Side-chain edits in a minibinder against a BD-FAE-like protein

The binder covers a patch of the target made of one largely hydrophobic helix face, a neighboring strand and a rim of mostly polar residues. The target is a BD-FAE-like domain-containing protein from Lactobacillaceae, and the binder is a helical minibinder of 94 residues. All structures here are predicted, and binding outcomes are computed from them rather than measured.

Target sequence: MQTVTYKTTDRTQIQGSFWKTPENSDKPTIIYIHGGGLIFGNRDDLPQAYIDLFLKSGYSVFTLDYLLAPESPFSAIIESLRAGVKYFLNHFDDLNLPNNHYVLFGRSAGAYLSMQLMAGGLPEFPEAFIDFYGFESLLASNLLKPNALYSSYPTVNKAEVKQLVNNSPISHSSYEERFLIYVYARQTANWQEMIFKRNETELKISPNTLKTQFPPTYMCQSNSDPDVPFINSIMLKAKLPDAKLIPVTSKDHDFDRTVTPESLTIYKGVIEWLNNLTR

Starting binder sequence: GKEEAIEEFMETVEAGVRRVRRHHYVEDDTADLLKWALRAMFEMVVYAPHDQDVNNILSPFNVEYLKVYMGDPVLGDLIDEMVDEFRARYRRLR

This is the structural model for those sequences.
């Protein structure tokens, strides 16, 4: 594993982590985008056991940090991720890779952000998209209301949130450091206000992009997900030209947070699907 | 069998959608999306390996999300009716 540092358009430094497969392979690289409601998380949250499965199957892995809300607005968050993809496309030879083909893999908010990257256009589209318990839109009317799961947590007040928010942009944080900001956001329906500053809004994926450029997609989600409703994946699958949806029997949003025989089997299923796409 | 039960149920969904559309405007794309979503939900229920998967897929949380997604109270009422019809038929398959 090596740490990669690159700059955004506004010269902010962002880090990624890169693992080169030990296999003699020309398969695409997995570019992983972490979750955390755009508020918390970092590039290191993907368990090593899952990375090892990709590596053993001939897929290199590149995990990205990105700017976080509320310190950074949505446009800066997207640009920081776009810079990471552009770095990969332009510097793959520095990573000792034979090509710059890639797959986008997002968990939760990372899947949402992956879709936003594709909606805004990329120099080269990924060969595949892996969507783990993502959502299509932050502006869905149900997400504009207090969420029942997070309303069951102790009330987080604005002063507590203010103590956790930094004065300058950040691109690497942990669940432990910032989860209470996310609880506040979901308890009080302030999530979108923390992310979309002034006249910012999210992009919609154009019908032309869906028909001509959107990659084959593999979707996994818990069928009783309390954070993102499972029906969201069903609706998204309906819109995509080539998508597979695998429901997971779980009450957790993050069914793969802990490495188990079951979670490893899910990742092996992803890899089997990826292997069949190149045939 | 299970495939036949799904097809019979989808005839009920089609009839329900036609009944609503007699007096309530619904775009073709919206109607198609609703039918497809209900079919997908019920296929997953019919082929679910465990009873807990049935309750998870048909949970009030998921059903409410679908109703909000459609954004139409009349379609919301239809969704409730179709879920109730499906639960009644599903019990006969078990």
């Amino acid at each position: 594993m090596q740490t990669v540092t690159y700059k955004t358009t506004d010269r902010t430094q962002i880090q990624g982590s890169f693992w080169k497969t030990p296999e003699n392979s020309d398969k695409p690289t997995i570019i992983y985008i972490h979750g955390g409601g755009l508020i918390f998380g970092n590039r290191d949250d993907l368990p090593q056991a899952y990375i090892d499965l990709f590596l053993k199957s001939g897929y290199s892995v590149f995990t990205l940090d990105y700017l976080l809300a509320p310190e950074s607005p949505f446009s800066a968050i997207i640009e920081s991720l776009r810079a990471g993809v552009k770095y990969f496309l332009n510097h793959f030879d520095d990573l000792n890779l034979p090509n710059n083909h890639y797959v986008l893999f997002g968990r939760s908010a990372g899947a949402y952000l992956s879709m936003q990257l594709m909606a805004g256009g990329l120099p080269e589209f990924p060969e595949a998209f892996i969507d783990f318990y993502g959502f299509e839109s932050l502006l869905a009317s149900n997400l504009l209301k207090p969420n029942a799961l997070y309303s069951s947590y102790p009330t987080v007040n604005k002063a507590e949130v203010k103590q956790l928010v930094n004065n300058s942009p950040i691109s690497h944080s942990s669940y432990e450091e910032r989860f209470l900001i996310y609880v506040y956001a979901r308890q009080t329906a302030n999530w979108q206000e923390m992310i979309f500053k002034r006249n910012e809004t999210e992009l919609k994926i154009s019908p032309n992009t869906l028909k001509t450029q959107f990659p084959p997609t593999y979707m996994c989600q818990s069928n009783s997900d309390p954070d993102v409703p499972f029906i969201n994946s069903i609706m998204l699958k309906a819109k995509l030209p080539d998508a597979k949806l695998i429901p997971v029997t779980s009450k957790d949003h993050d069914f793969d947070r802990t490495v188990t025989p079951e979670s490893l089997t899910i990742y092996k299923g992803v890899i089997e699907w990826l292997n069949n796409l190149t045939r | 069998g299970k495939e036949e039960a799904i097809e019979e149920f989808m005839e009920t969904v089609e009839a329900g959608v036609r009944r609503v559309r007699r007096h309530h405007y619904v775009e073709d794309d919206t109607a198609d999306l609703l039918k497809w979503a209900l079919r997908a939900m019920f296929e997953m229920v019919v082929y679910a390996p465990h009873d807990q998967d049935v309750n998870n897929i048909l949970s009030p949380f998921n059903v409410e999300y679908l109703k909000v997604y459609m954004g139409d109270p009349v379609l919301g009422d239809l969704i409730d009716e179709m879920v109730d019809e499906f639960r009644a038929r599903y019990r006969r398959l078990r």

Each step edits the parent sequence, meaning the best-ranked design so far, and is compared with it.

1. Binder L33, in helix 2, rests against target M235. Relative to the parent sequence, would L to W at position 33 be expected to raise or lower binding? Lower it, most likely. The variant cannot be placed reliably on the target, so its contacts are unknown. The indole ring may be too bulky for a site that accommodates leucine. L33 stays.

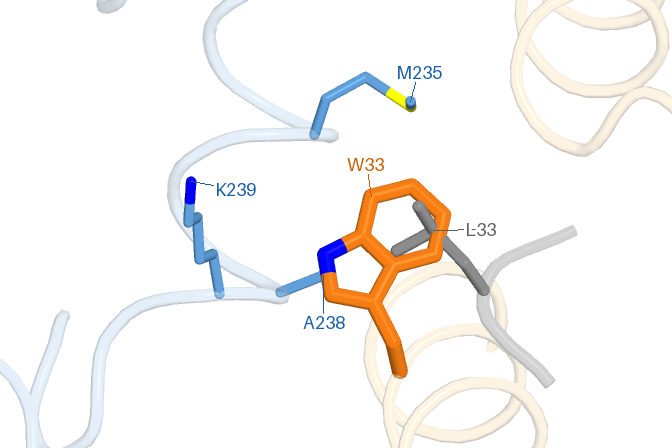
L to W at position 33, with the old side chain in gray, the new one in orange and target M235, A238 and K239 in blue. Here and below, any dashes link polar atoms that lie close in one sampled model; the discussion ignores those that don't recur across predictions.

2. Binder M44, in helix 2, sits among target F230, I234, L245 and P247. Does M to L at position 44 improve recognition of the target? Yes, predicted recognition improves greatly. Leucine touches the same hydrophobic residues, so the gain probably comes from fit: a branched, less flexible side chain may fill this hollow while giving up less freedom of motion. L44 enters the parent sequence.

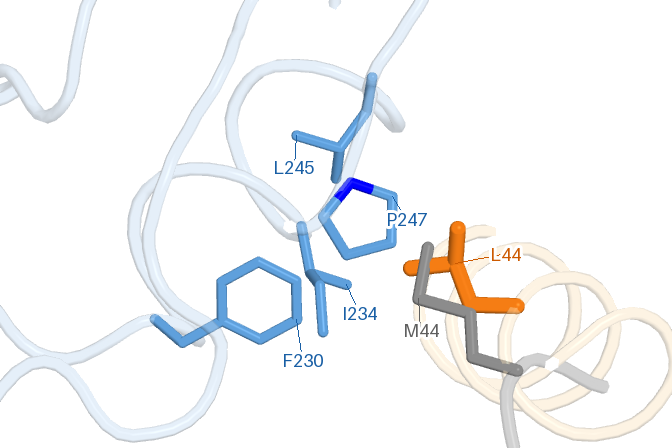
M to L at position 44, with target F230, I234, L245 and P247.

3. Binder N62, in helix 4, only grazes target N223, F230 and I231. How would binding shift if the binder took on N to Y at position 62? It is predicted to weaken sharply. No dependable model of the complex emerges. Light contact need not mean spare room, and an aromatic ring may crowd the start of the target helix. N62 is kept.

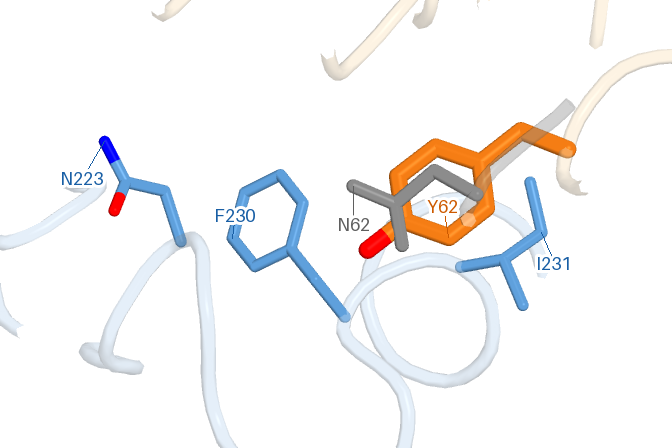
N to Y at position 62, with target N223, F230 and I231.

4. Binder Y65, in helix 4, lies against target N142, P229 and I231. For Y to I at position 65, in which direction does binding move, if any? There is no clear change in predicted binding. Isoleucine keeps P229 and I231 but loses N142. Elsewhere, binder W36 reaches target K211, and binder N62 packs against target I231 and hydrogen-bonds to its backbone. The ring seems dispensable, or the gains may offset its loss. The parent sequence retains Y65.

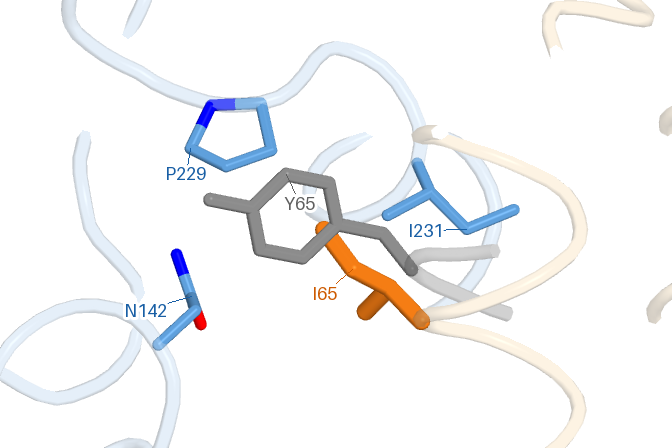
Y to I at position 65, with target N142, P229 and I231.

5. Binder L44 fills the hollow beside target F230, and binder Y65 meets target N142, P229 and I231. In binder helix 3, Q52 brushes target T249, while N56 hydrogen-bonds to target N223 and S224. Would L to F at position 44, Q to D at position 52, N to R at position 56 and Y to I at position 65 together be expected to raise or lower binding? Lower it, most likely, and by a wide margin. The bound arrangement becomes uncertain. The edit at 65 is neutral alone, so suspicion falls on the others, though none is isolated. All four are dropped.

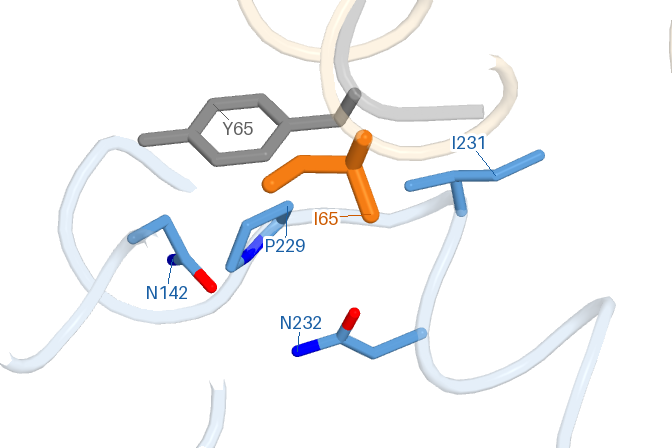
Y to I at position 65, with target N142, P229, I231 and N232.

6. Binder D53, in helix 3, hydrogen-bonds to target N223 and T249. Binder N56 also bonds to N223, binder N62 grazes it, and binder Y65 covers target P229 and I231. Does combining D to L at position 53, N to S at position 56, N to W at position 62 and Y to I at position 65 improve recognition? No, predicted recognition worsens greatly, and the model offers no trustworthy contacts. Altering three polar side chains around N223 may dismantle a hydrogen-bond network, but the blame cannot be apportioned here. The parent sequence stands.

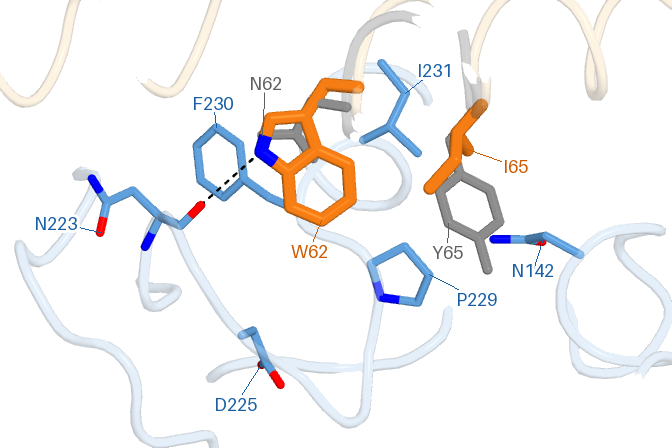
N to W at position 62 and Y to I at position 65, with target N142, N223, P229, F230 and I231.

7. Binder N62 lightly touches target N223, F230 and I231. How would binding shift with N to W at position 62 alone? It would be expected to weaken severely, with no reliable placement of the binder. This edit is therefore enough to cause a large loss without its companions from step 6. Like tyrosine, tryptophan probably needs more room than the site offers. It is not kept.

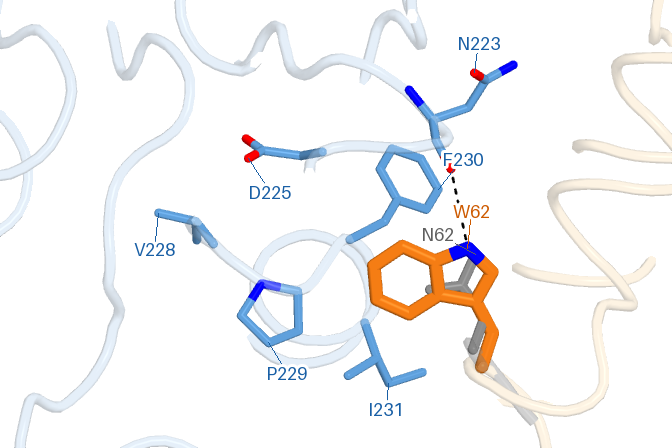
N to W at position 62, with target N223, D225, V228, P229, F230 and I231.

8. In the current parent sequence, binder L33 contacts target M235 and K239. For L to E at position 33, which way does binding move, if at all? Downward: predicted binding deteriorates. Glutamate still touches M235 but loses K239, forming no salt bridge despite their opposite charges. Binder M41 and I57 gain contacts with target I231 and F230, respectively. Taken with step 1, this suggests a preference for a medium-sized hydrophobic side chain. L33 remains.

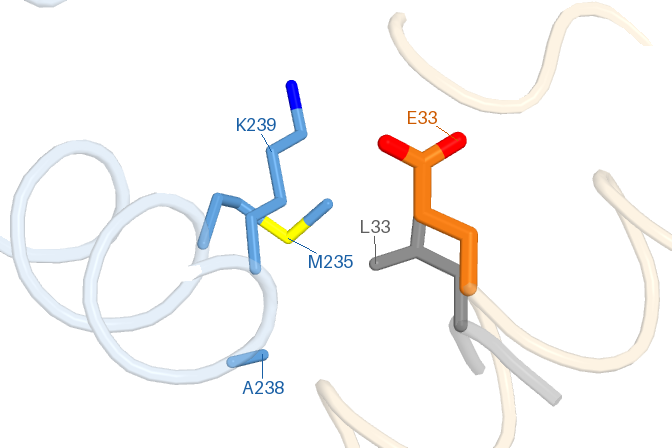
L to E at position 33, with target M235, A238 and K239.

9. Binder N62 sits just within reach of target N223, F230 and I231. Relative to the parent sequence, would N to L at position 62 be expected to raise or lower binding? Lower it, most likely, and steeply. Again the complex cannot be modelled with confidence. Leucine is close to asparagine in size, so bulk alone is a poor explanation. Tyrosine, tryptophan and leucine all remove a small amide, which may be needed beside the target backbone. N62 stays.

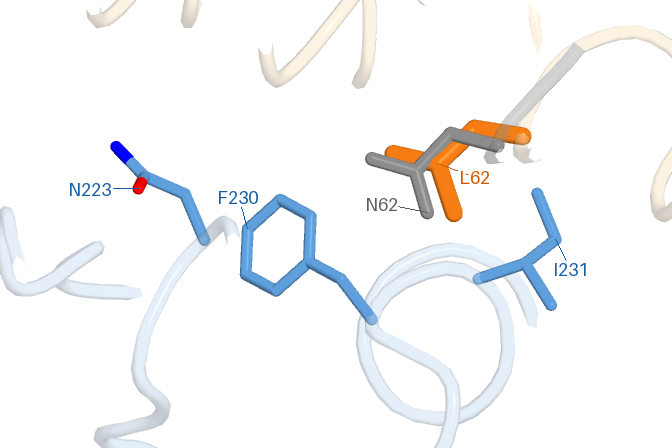
N to L at position 62, with target N223, F230 and I231.

10. Binder N56 rests on target N223 and hydrogen-bonds to both it and S224. Does N to Q at position 56 improve recognition of the target? No, predicted recognition becomes much worse, and no convincing bound structure results. Glutamine offers the same amide one carbon farther out, which suggests that these hydrogen bonds depend on exact reach. The edit is discarded.

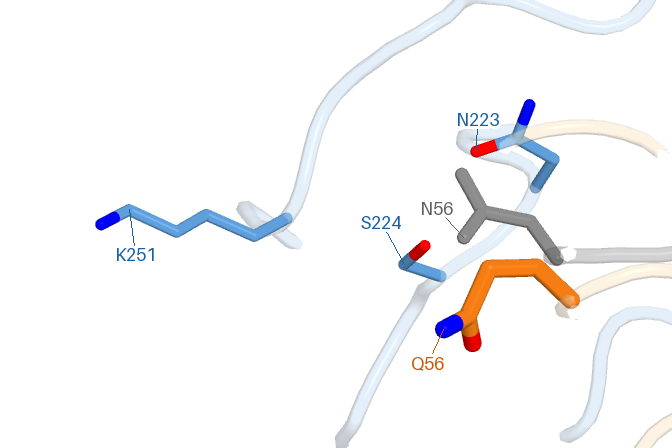
N to Q at position 56, with target N223, S224 and K251.

11. Binder D53 hydrogen-bonds to target N223 and T249 and leans on the latter. How would binding shift with D to R at position 53? It is predicted to weaken greatly. Arginine only skims those residues, and both hydrogen bonds vanish. Binder N62 gains bonds to the backbone of target F230 and I231, while binder L33 loses target K239. A long, positive side chain apparently cannot bridge the two loops as a short carboxylate does. D53 is retained.

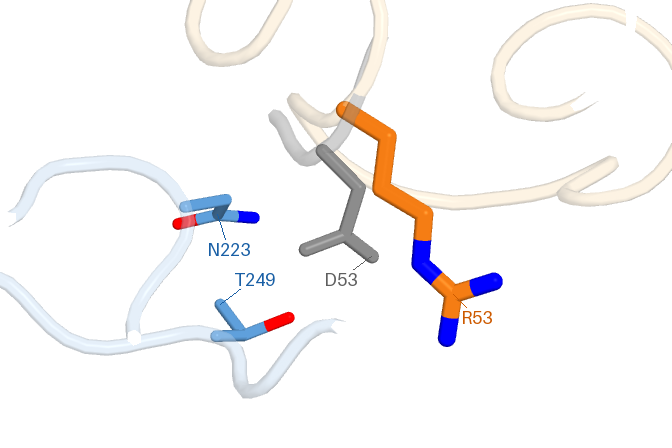
D to R at position 53, with target N223 and T249.

12. Binder Y69, in helix 4, lies on target M235 and hydrogen-bonds to target K239. For Y to R at position 69, what is the direction of any change in binding? Downward: computed binding declines. Arginine keeps M235, forms a salt bridge with target E136 and hydrogen-bonds to target N232. However, it puts positive charge near K239, and binder A37 loses touch with M235. Repulsion and lost packing may outweigh the new bonds. Y69 stays.

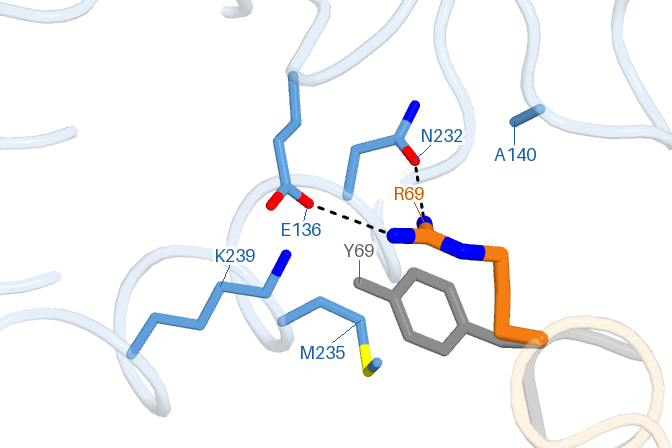
Y to R at position 69, with target E136, N232, M235 and K239.

13. Binder N56 makes hydrogen bonds to target N223 and S224. Would N to S at position 56 alone be expected to raise or lower binding? Lower it, most likely, and by a great deal. Serine still bonds to S224 and touches N223, but its hydrogen bond to N223 is missing. Binder N62 gains packing against target I231. With both a longer and a shorter polar residue faring poorly, asparagine seems to match the gap, and it is kept.

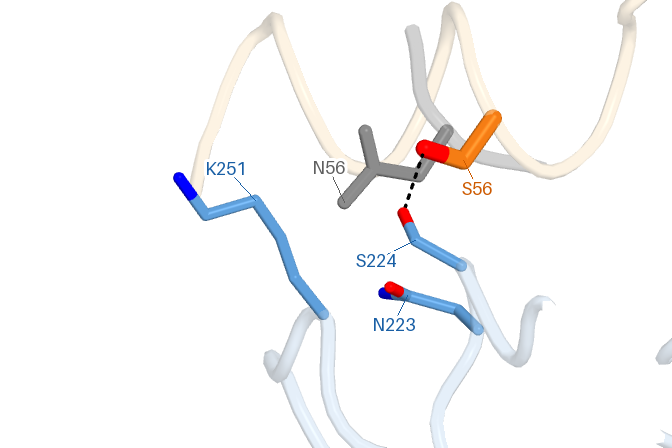
N to S at position 56, with target N223, S224 and K251.

14. Binder Y65 spans target N142, P229 and I231. Does Y to E at position 65 improve recognition of the target? Yes, predicted recognition improves. Glutamate hydrogen-bonds to N142 and still lies against I231, although the P229 contact lapses. Since isoleucine makes little difference here, the benefit plausibly comes from the carboxylate at this polar rim more than from removing the ring. E65 joins the parent sequence.

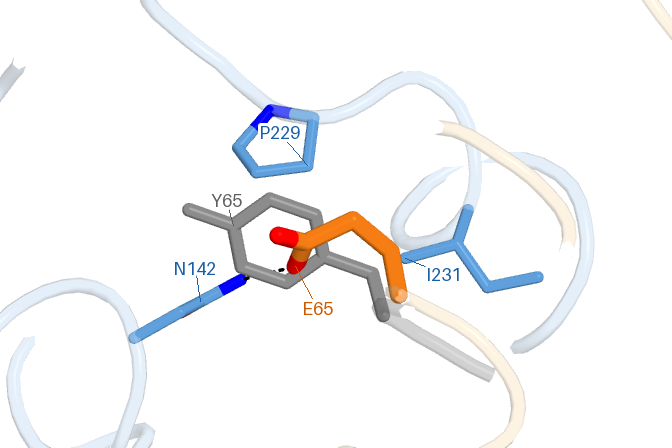
Y to E at position 65, with target N142, P229 and I231.

15. Binder A40, in helix 2, touches target K237. How would binding shift if the binder took on A to I at position 40? It is predicted to strengthen greatly. Isoleucine keeps K237 and also reaches target I234 and A238. It probably fills space that alanine leaves empty, extending the hydrophobic contact one helical turn from binder L44. I40 is carried forward.

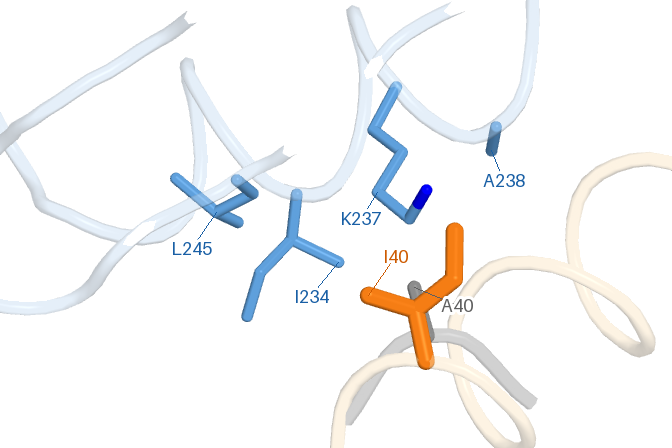
A to I at position 40, with target I234, K237, A238 and L245.

16. In binder helix 2, W36 touches target A238 and A37 touches target M235. Binder H50, in a loop, and F86, in helix 5, make no consistent target contact. With W to E at position 36, A to I at position 37, H to S at position 50 and F to M at position 86, which way does binding move, if at all? Upward: predicted binding improves. E36 and I37 keep the same partners, while S50 and M86 still lack steady contact. Binder L33 trades target M235 for A238, and binder M41 gains target I231. Binder N56 now touches target S224 without a hydrogen bond, and binder N62 loses a bond to the backbone of target N223. These shifts do not clearly explain the gain, and no single edit can be credited. All four are kept.

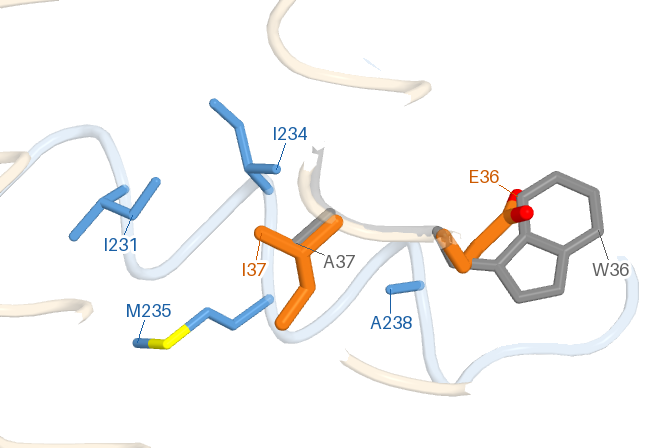
A to I at position 37 and W to E at position 36, with target I231, I234, M235 and A238.

The design from step 16 is the best overall, ranking far above the start with a confidently predicted interface.

Final binder sequence: GKEEAIEEFMETVEAGVRRVRRHHYVEDDTADLLKEILRIMFELVVYAPSDQDVNNILSPFNVEELKVYMGDPVLGDLIDEMVDEMRARYRRLR

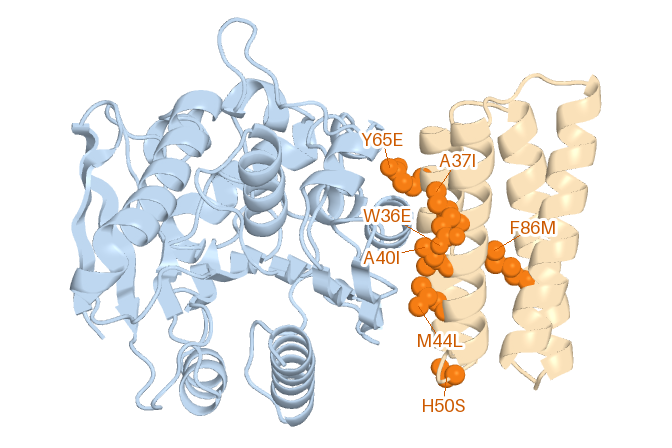
The whole final complex, with the target in pale blue, the binder in pale orange and side chains that differ from the start as orange spheres.

Against this target, the predictions favor medium-sized aliphatic side chains along binder helix 2, covering the target helix from F230 to K239. L44 and I40 have the clearest support, with L33, I37 and M41 completing that face. Binder I57, F61 and L66 add hydrophobic contact, though their alternatives are untested.

Around target N223, the predictions favor short polar side chains on the binder: D53 bridging to target T249, N56 bonding to N223, and N62 bonding to the backbone of target F230 and I231. At the rim they favor Y69, paired with target K239, and E65, although its hydrogen bond to target N142 is absent from the final model, where it rests on target P229 and I231.

They argue against aromatic or hydrophobic residues at binder position 62, a longer or shorter side chain at 56, arginine at 53 or 69, and tryptophan or glutamate at 33.